# Editing an antibody Fv against the glycine cleavage H-protein of Aerococcus

A tryptophan in a loop was the only aromatic residue at this site on the Aerococcus glycine cleavage H-protein. It shared the surface with aliphatic side chains on strands and a scattering of lysines and acidic residues.

Target sequence: MEKVYTDNGLWLTQTADKQVIIGLSKAGQEEFGDISFINYLVDQDLVAGEAFVSIEAEKAVTDILAPLSGKLVGKNEKAEGTPTDLNSDKDNLNWLVAVEPSSAFDPTTFKPEETK

Starting Fv: VH: DVQLQESGPSLVKPSQTLSLTCSVTGDAAKVTLWSWIRKFPGNRLEYMGYVDSDGDTNYNPSLKSRISITRDTSKNQYYLDLNSVTTEDTATYYCANTGRNYWGQGTLVTVSA VL: DIVLTQSPATLSVTPGNSVSLSCRASQSIGVLLHWYQQKSHESPRLLIKYASNLASGIPSRFSGSGSGTDFTLSINSVETEDFGMYFCQQTTSNPLTFGGGTKLEIK

Backbone model:
Amino acid sequence: MEKVYTDNGLWLTQTADKQVIIGLSKAGQEEFGDISFINYLVDQDLVAGEAFVSIEAEKAVTDILAPLSGKLVGKNEKAEGTPTDLNSDKDNLNWLVAVEPSSAFDPTTFKPEETK
Amino acid sequence: DVQLQESGPSLVKPSQTLSLTCSVTGDAAKVTLWSWIRKFPGNRLEYMGYVDSDGDTNYNPSLKSRISITRDTSKNQYYLDLNSVTTEDTATYYCANTGRNYWGQGTLVTVSA
Amino acid sequence: DIVLTQSPATLSVTPGNSVSLSCRASQSIGVLLHWYQQKSHESPRLLIKYASNLASGIPSRFSGSGSGTDFTLSINSVETEDFGMYFCQQTTSNPLTFGGGTKLEIK
């Protein structure tokens, strides 16, 4: 499935078994700069509009708001030990969480392309 | 917590329809996708398909003409129907939500004349 | 269909030694690769999700690595309860598929 984007620097894609993977988009990487620390603020649930992760980066410490609600079913644990992975252009490095969404994922509520 | 239990016949004759029920207990309202998976003799696993909370299905193309997965949300039950079975459909059948790691115990169904 | 090829088919090991199991995908699946253990007469048990994410309640002697097409499940200091079947599974595209399995057995 193709990626969709948020204004706050995230990409989203849906897996074949209806999970949603959320990661740091190129626009988000450019906004934050080099990332030195990541701290997950949630253990079980994402709530749309509430912070789910804190990123310490060159330009700021930023709490990133969840773009949808659902059960947290995966975290990028490798990035906790190696935060520079989040600056990679590869999705398998810059992903943040996997979520089982509370309601059917609707990609049309997100942007089909990044904005700056 | 969510718990799953398969039920149905253990023996089915060739050409008949295999019908299984998955009964879900616990906080089932929060789980949105239910699947059927089978394990053949010789330990090969096959993902048969799923039904989601909207009632939409996705079936393995190898089974598409024969498989139906349905739900009754008022009973928290999910169903597998597999038409026109042969001895090659002998397997242990599981209902599952693999994303949340919920699995039933499995039920062995033997297809034999 | 995405084919997952597991090797070796059977791996014999003395308890206390470490092993690695391979899963190779016929096309890139990113990190959407999950590992299951299945012992005789039991349901599959999730070990690793998203290539490297240790599932709840799984001992730290299990670890996963890889992305794209090449994935590895590692077991440090194999214990007697670890013997059984191991399967990888992909969730990138339908139909969802499992690998053919690796049997881990006592040497």

All structures and outcomes described here were computed, with each design judged at its predicted interface, and none was measured. Binder residues carry the prefix H: or L: for the heavy or light chain, while target residues have no prefix. Numbering runs sequentially along each chain. Each candidate was made from the best design so far, called the template.

## 1. H:T98S

The first edit removed a methyl group from H:T98, a CDR-H3 residue with no stable contact to the target. The modelled interaction stayed about as strong. Serine found no partner either, and although H:R100 stopped resting against K71, that seemed to matter little. The starting design remained the template.

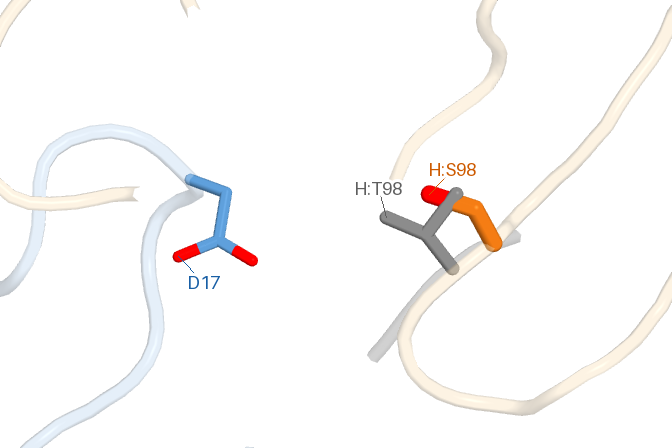
H:T98S near D17, with the old side chain in gray, the new one in orange and the target in blue. Each close-up shows one of several predicted models, with close polar atoms joined by dashes; the text goes by what most predictions agree on, which may be fewer bonds.

## 2. L:N53E

In CDR-L2, L:N53 hydrogen-bonded to the backbone of K75 and to E77, against which it also lay. Replacing it with glutamate was predicted to improve binding. The longer side chain kept the K75 backbone bond and touched both G74 and E77, but lost the hydrogen bond to E77 and brought two negative charges close together. The added packing may have outweighed the repulsion, though the contacts did not fully explain the gain. This candidate became the template.

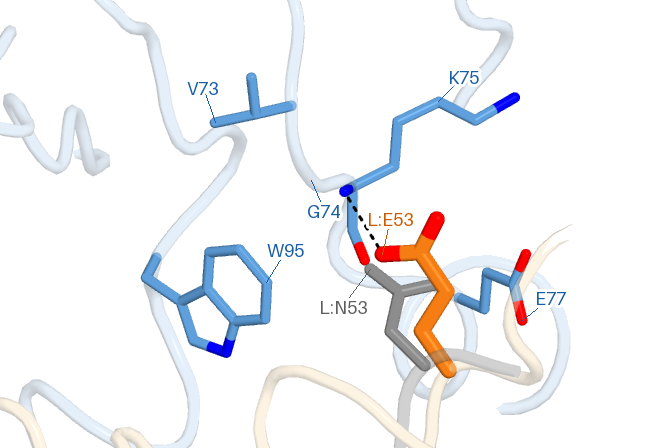
L:N53E with target residues V73, G74, K75, E77 and W95.

## 3. H:R100Y

Tyrosine replaced H:R100 of CDR-H3, which lay along K71 and E100 and formed a salt bridge with the latter. The modelled interaction got much weaker. The tyrosine made none of those contacts and only grazed D17. Beyond the loss of charge, a large, rigid ring may have been hard to accommodate where a flexible chain had fitted. The edit was dropped.

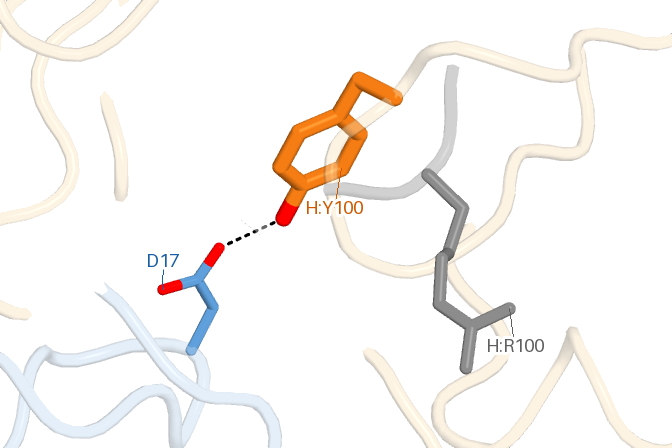
H:R100Y near D17, with the old binder superimposed on the new pose.

## 4. H:Y50R

H:Y50 in CDR-H2, here changed to arginine, hydrogen-bonded to the backbone of A16 and leaned on K18. This edit was predicted to impair binding severely. Arginine preserved both contacts, and H:D56 even gained a salt bridge to K18, but the new positive charge sat close to that same lysine. Repulsion and the loss of a flat aromatic surface probably outweighed the extra ion pair. The template kept its tyrosine.

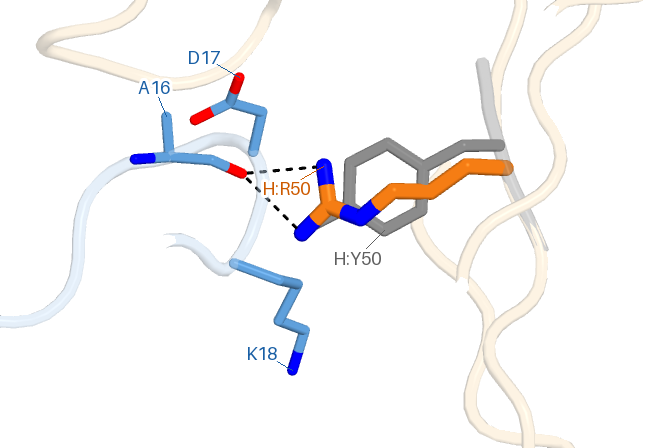
H:Y50R beside target residues A16, D17 and K18.

## 5. L:Y50L

The light chain's L:Y50, in CDR-L2, covered V73, G74, W95 and A98 and hydrogen-bonded to Q19. With leucine in its place, the modelled interaction became far weaker. Only the contact with W95 survived. Leucine is hydrophobic, but it apparently lacked the reach to span this patch, and it had no hydroxyl to offer Q19. The candidate was set aside.

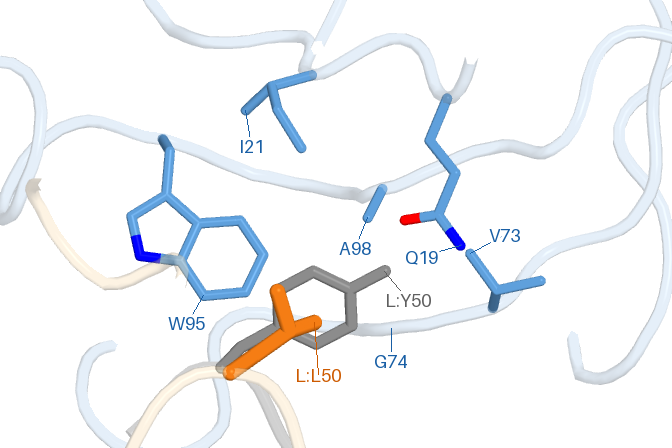
L:Y50L among target residues Q19, I21, V73, G74, W95 and A98.

## 6. L:T92N

Asparagine was tried at L:T92, a CDR-L3 residue that only brushed M1 and A16. Predicted binding was essentially unchanged. The new residue just reached A16, suggesting that one small polar group served as well as another at this edge. The template stayed as it was.

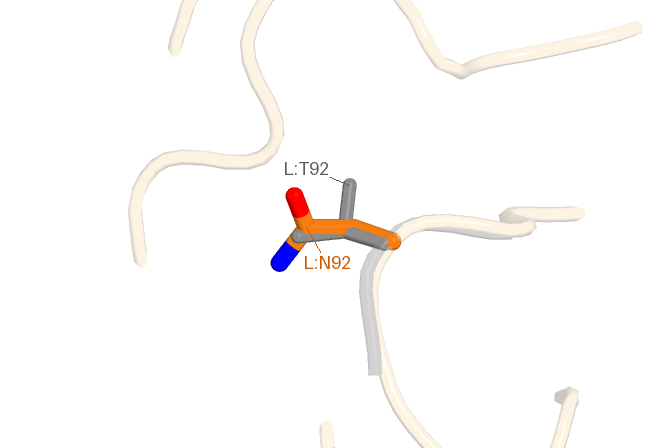
L:T92N, with no target residue near enough to be drawn.

## 7. L:L32F

L:L32 of CDR-L1 nestled against T15 and I21, both on strands of the target. Enlarging it to phenylalanine was predicted to impair binding greatly. The ring touched the same residues, so the contacts alone did not account for the loss. One possibility is that the space suited leucine and could not comfortably take a larger, flatter group. Leucine was retained.

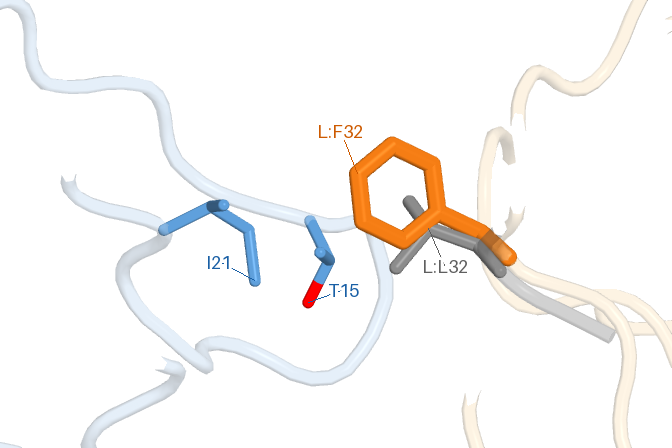
L:L32F with target residues T15 and I21.

## 8. L:V31F

The neighbouring L:V31, which rested on N92 and W95, was also enlarged to phenylalanine. The modelled interaction got stronger. The ring kept both partners and extended to D91, probably covering more of the surface around the tryptophan.

Nearby contacts shifted too. L:E53 settled against N76 and W95 and moved its backbone hydrogen bond from K75 to E77, while L:Y50 lost touch with G74 and L:S67 lost its hydrogen bond to N92. The gain may therefore have reflected this rearrangement as well as the ring itself. The new template carried L:V31F+L:N53E.

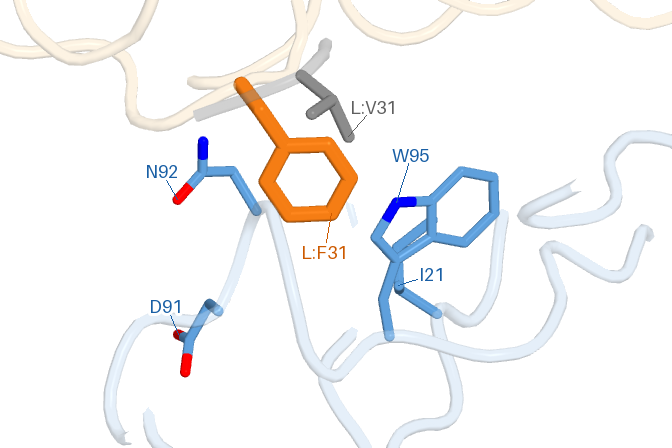
L:V31F with target residues I21, D91, N92 and W95.

## 9. L:S93Q

In CDR-L3, L:S93 made only glancing contact with A16. Glutamine at this position left the modelled interaction about the same. Despite its length, it too merely skimmed A16, presumably remaining mostly in solvent. The edit was not carried forward.

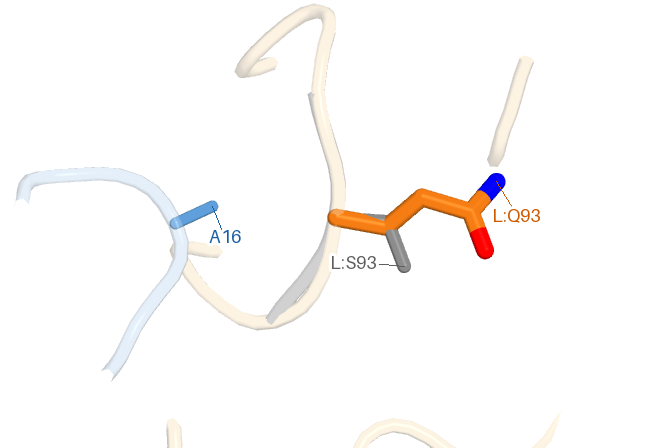
L:S93Q near target residue A16.

## 10. H:L33K

Lysine replaced H:L33 in CDR-H1, where leucine lay against D17 and K18. The change was predicted to impair binding. Lysine still touched D17, without forming a salt bridge, and no longer met K18. The template's hydrogen bonds from H:N97 to E100 and from L:N94 to the A16 backbone also disappeared. A neutral side chain probably suited this pair of opposite charges better, since it could lie along both without repelling either. The template kept leucine.

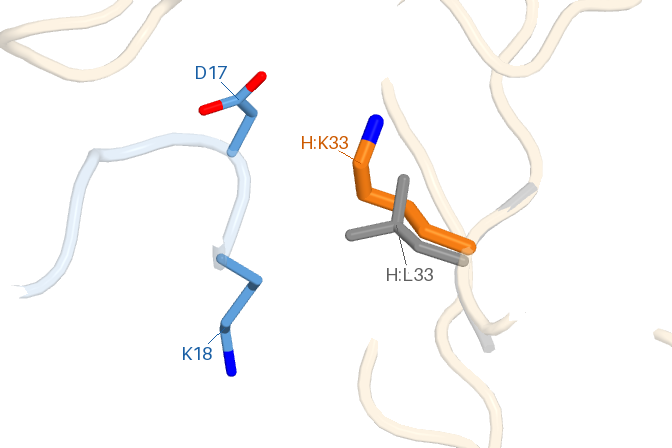
H:L33K beside target residues D17 and K18.

## 11. L:T92Q

This candidate put glutamine at L:T92, which in the current template only grazed A16. It was predicted neither to improve nor to impair binding. Glutamine made the same faint contact, so, like asparagine before it, the amide seemed to have no useful partner. Threonine stayed.

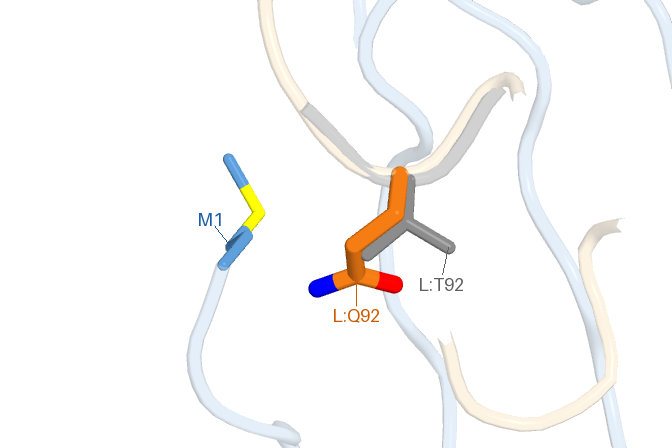
L:T92Q near target residue M1.

## 12. L:Y50S

L:Y50, now lying on W95 and A98 and still bonded to Q19, was shortened to serine. The modelled interaction weakened sharply. Serine made no lasting contact, and both the H:N97 bond to E100 and the L:E53 contact with N76 were lost. Together with the leucine result, this suggested that neither a hydrophobic group nor a hydroxyl was enough without the reach of the ring. The edit was discarded.

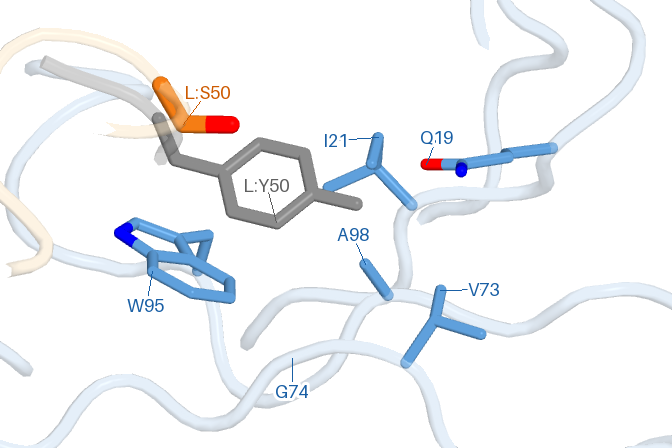
L:Y50S among target residues Q19, I21, V73, G74, W95 and A98.

## 13. H:G99A

H:G99 in CDR-H3 lay just within reach of Q19 and V73. Changing it to alanine made little difference to predicted binding. Alanine pressed against Q19, H:R100 reached V73, L:Y50 regained G74, and the H:T32 backbone bonded to E100. However, L:Y50 lost its hydrogen bond to Q19, so the gains and the loss may have cancelled. The template was unchanged.

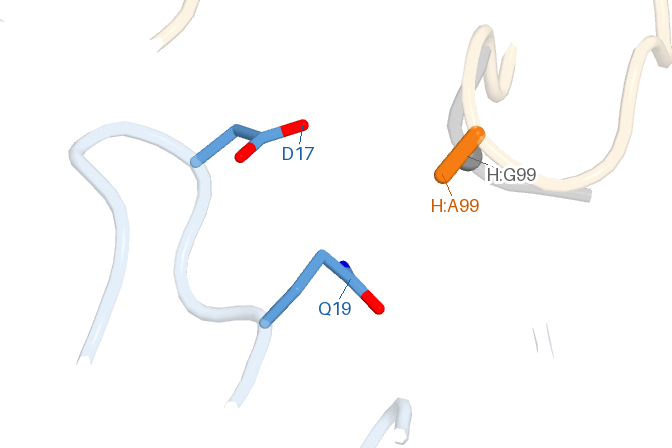
H:G99A with target residues D17 and Q19.

## 14. H:R100S

Serine was next tried at H:R100, which still contacted K71 and formed its salt bridge with E100. The modelled interaction held roughly steady, even though serine only brushed K71, V73 and E100. The salt bridge thus appeared dispensable, as exposed ion pairs often are because water competes for them. By inference, tyrosine had suffered more from its bulk or shape than from the missing charge. Arginine remained in the template.

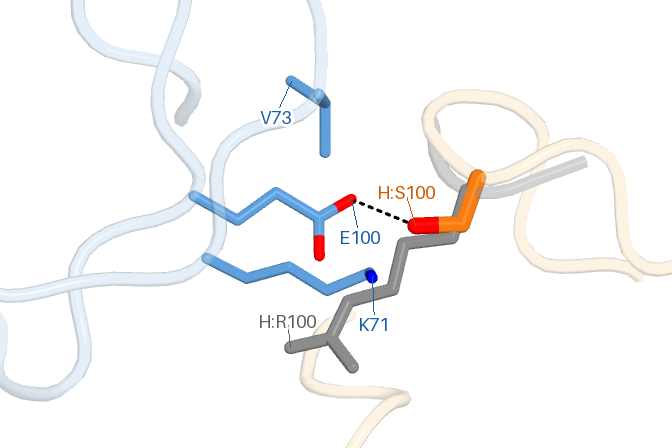
H:R100S with target residues K71, V73 and E100.

## 15. H:R100H

The same arginine, with its contacts to K71 and E100, was changed to histidine. Binding was predicted to stay about the same. Histidine rested on V73 and hydrogen-bonded to E100, while H:Y50 picked up a contact with D17. This smaller ring apparently fitted where tyrosine had not, but it offered no clear advantage and was not adopted.

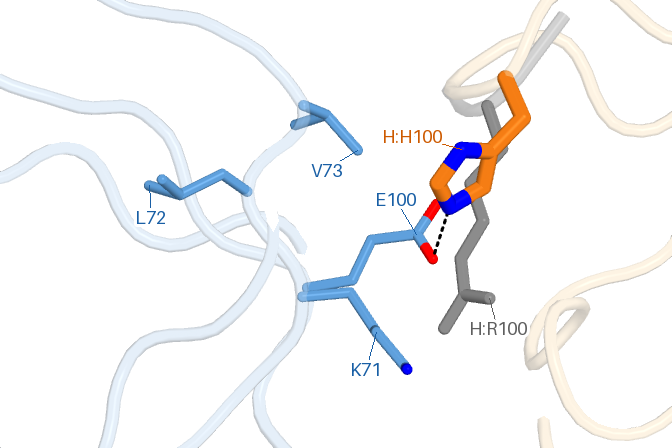
H:R100H with target residues K71, L72, V73 and E100.

## The final design

The best design was candidate 8, carrying L:V31F+L:N53E. Its modelled interaction was much stronger than that of the starting Fv, and its interface was predicted with confidence.

Final Fv: VH: DVQLQESGPSLVKPSQTLSLTCSVTGDAAKVTLWSWIRKFPGNRLEYMGYVDSDGDTNYNPSLKSRISITRDTSKNQYYLDLNSVTTEDTATYYCANTGRNYWGQGTLVTVSA VL: DIVLTQSPATLSVTPGNSVSLSCRASQSIGFLLHWYQQKSHESPRLLIKYASELASGIPSRFSGSGSGTDFTLSINSVETEDFGMYFCQQTTSNPLTFGGGTKLEIK

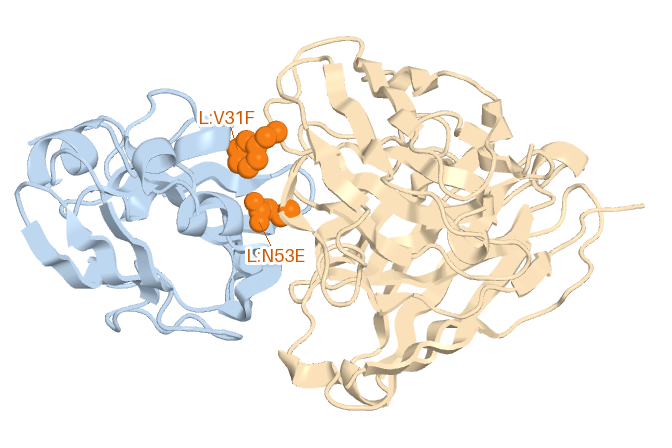
The whole final complex, with the target in pale blue, the binder in pale orange and the side chains of L:V31F+L:N53E as orange spheres.

## What this target wants from a binder

The predictions favored broad light-chain coverage of the surface around W95: phenylalanine over valine at L:31, glutamate over asparagine at L:53 despite the nearby E77, and tyrosine at L:50 to span Q19, W95 and A98. Leucine or serine at L:50 was very costly. Extra bulk did not help everywhere, since L:32, facing T15 and I21, did far better with leucine than with phenylalanine.

Along the target's A16 to K18 stretch, the models preferred the neutral packing residues H:L33 and H:Y50, and disfavored a positive side chain at either position. The salt bridge from H:D52 to K18 and the bonds from L:T91 and L:N94 to the A16 backbone also held this stretch, but those positions were never edited.

The edits at H:98, H:99, L:92 and L:93 made little difference to predicted binding. At H:100, the predictions accepted arginine, serine or histidine about equally, and marked tyrosine as the side chain to avoid.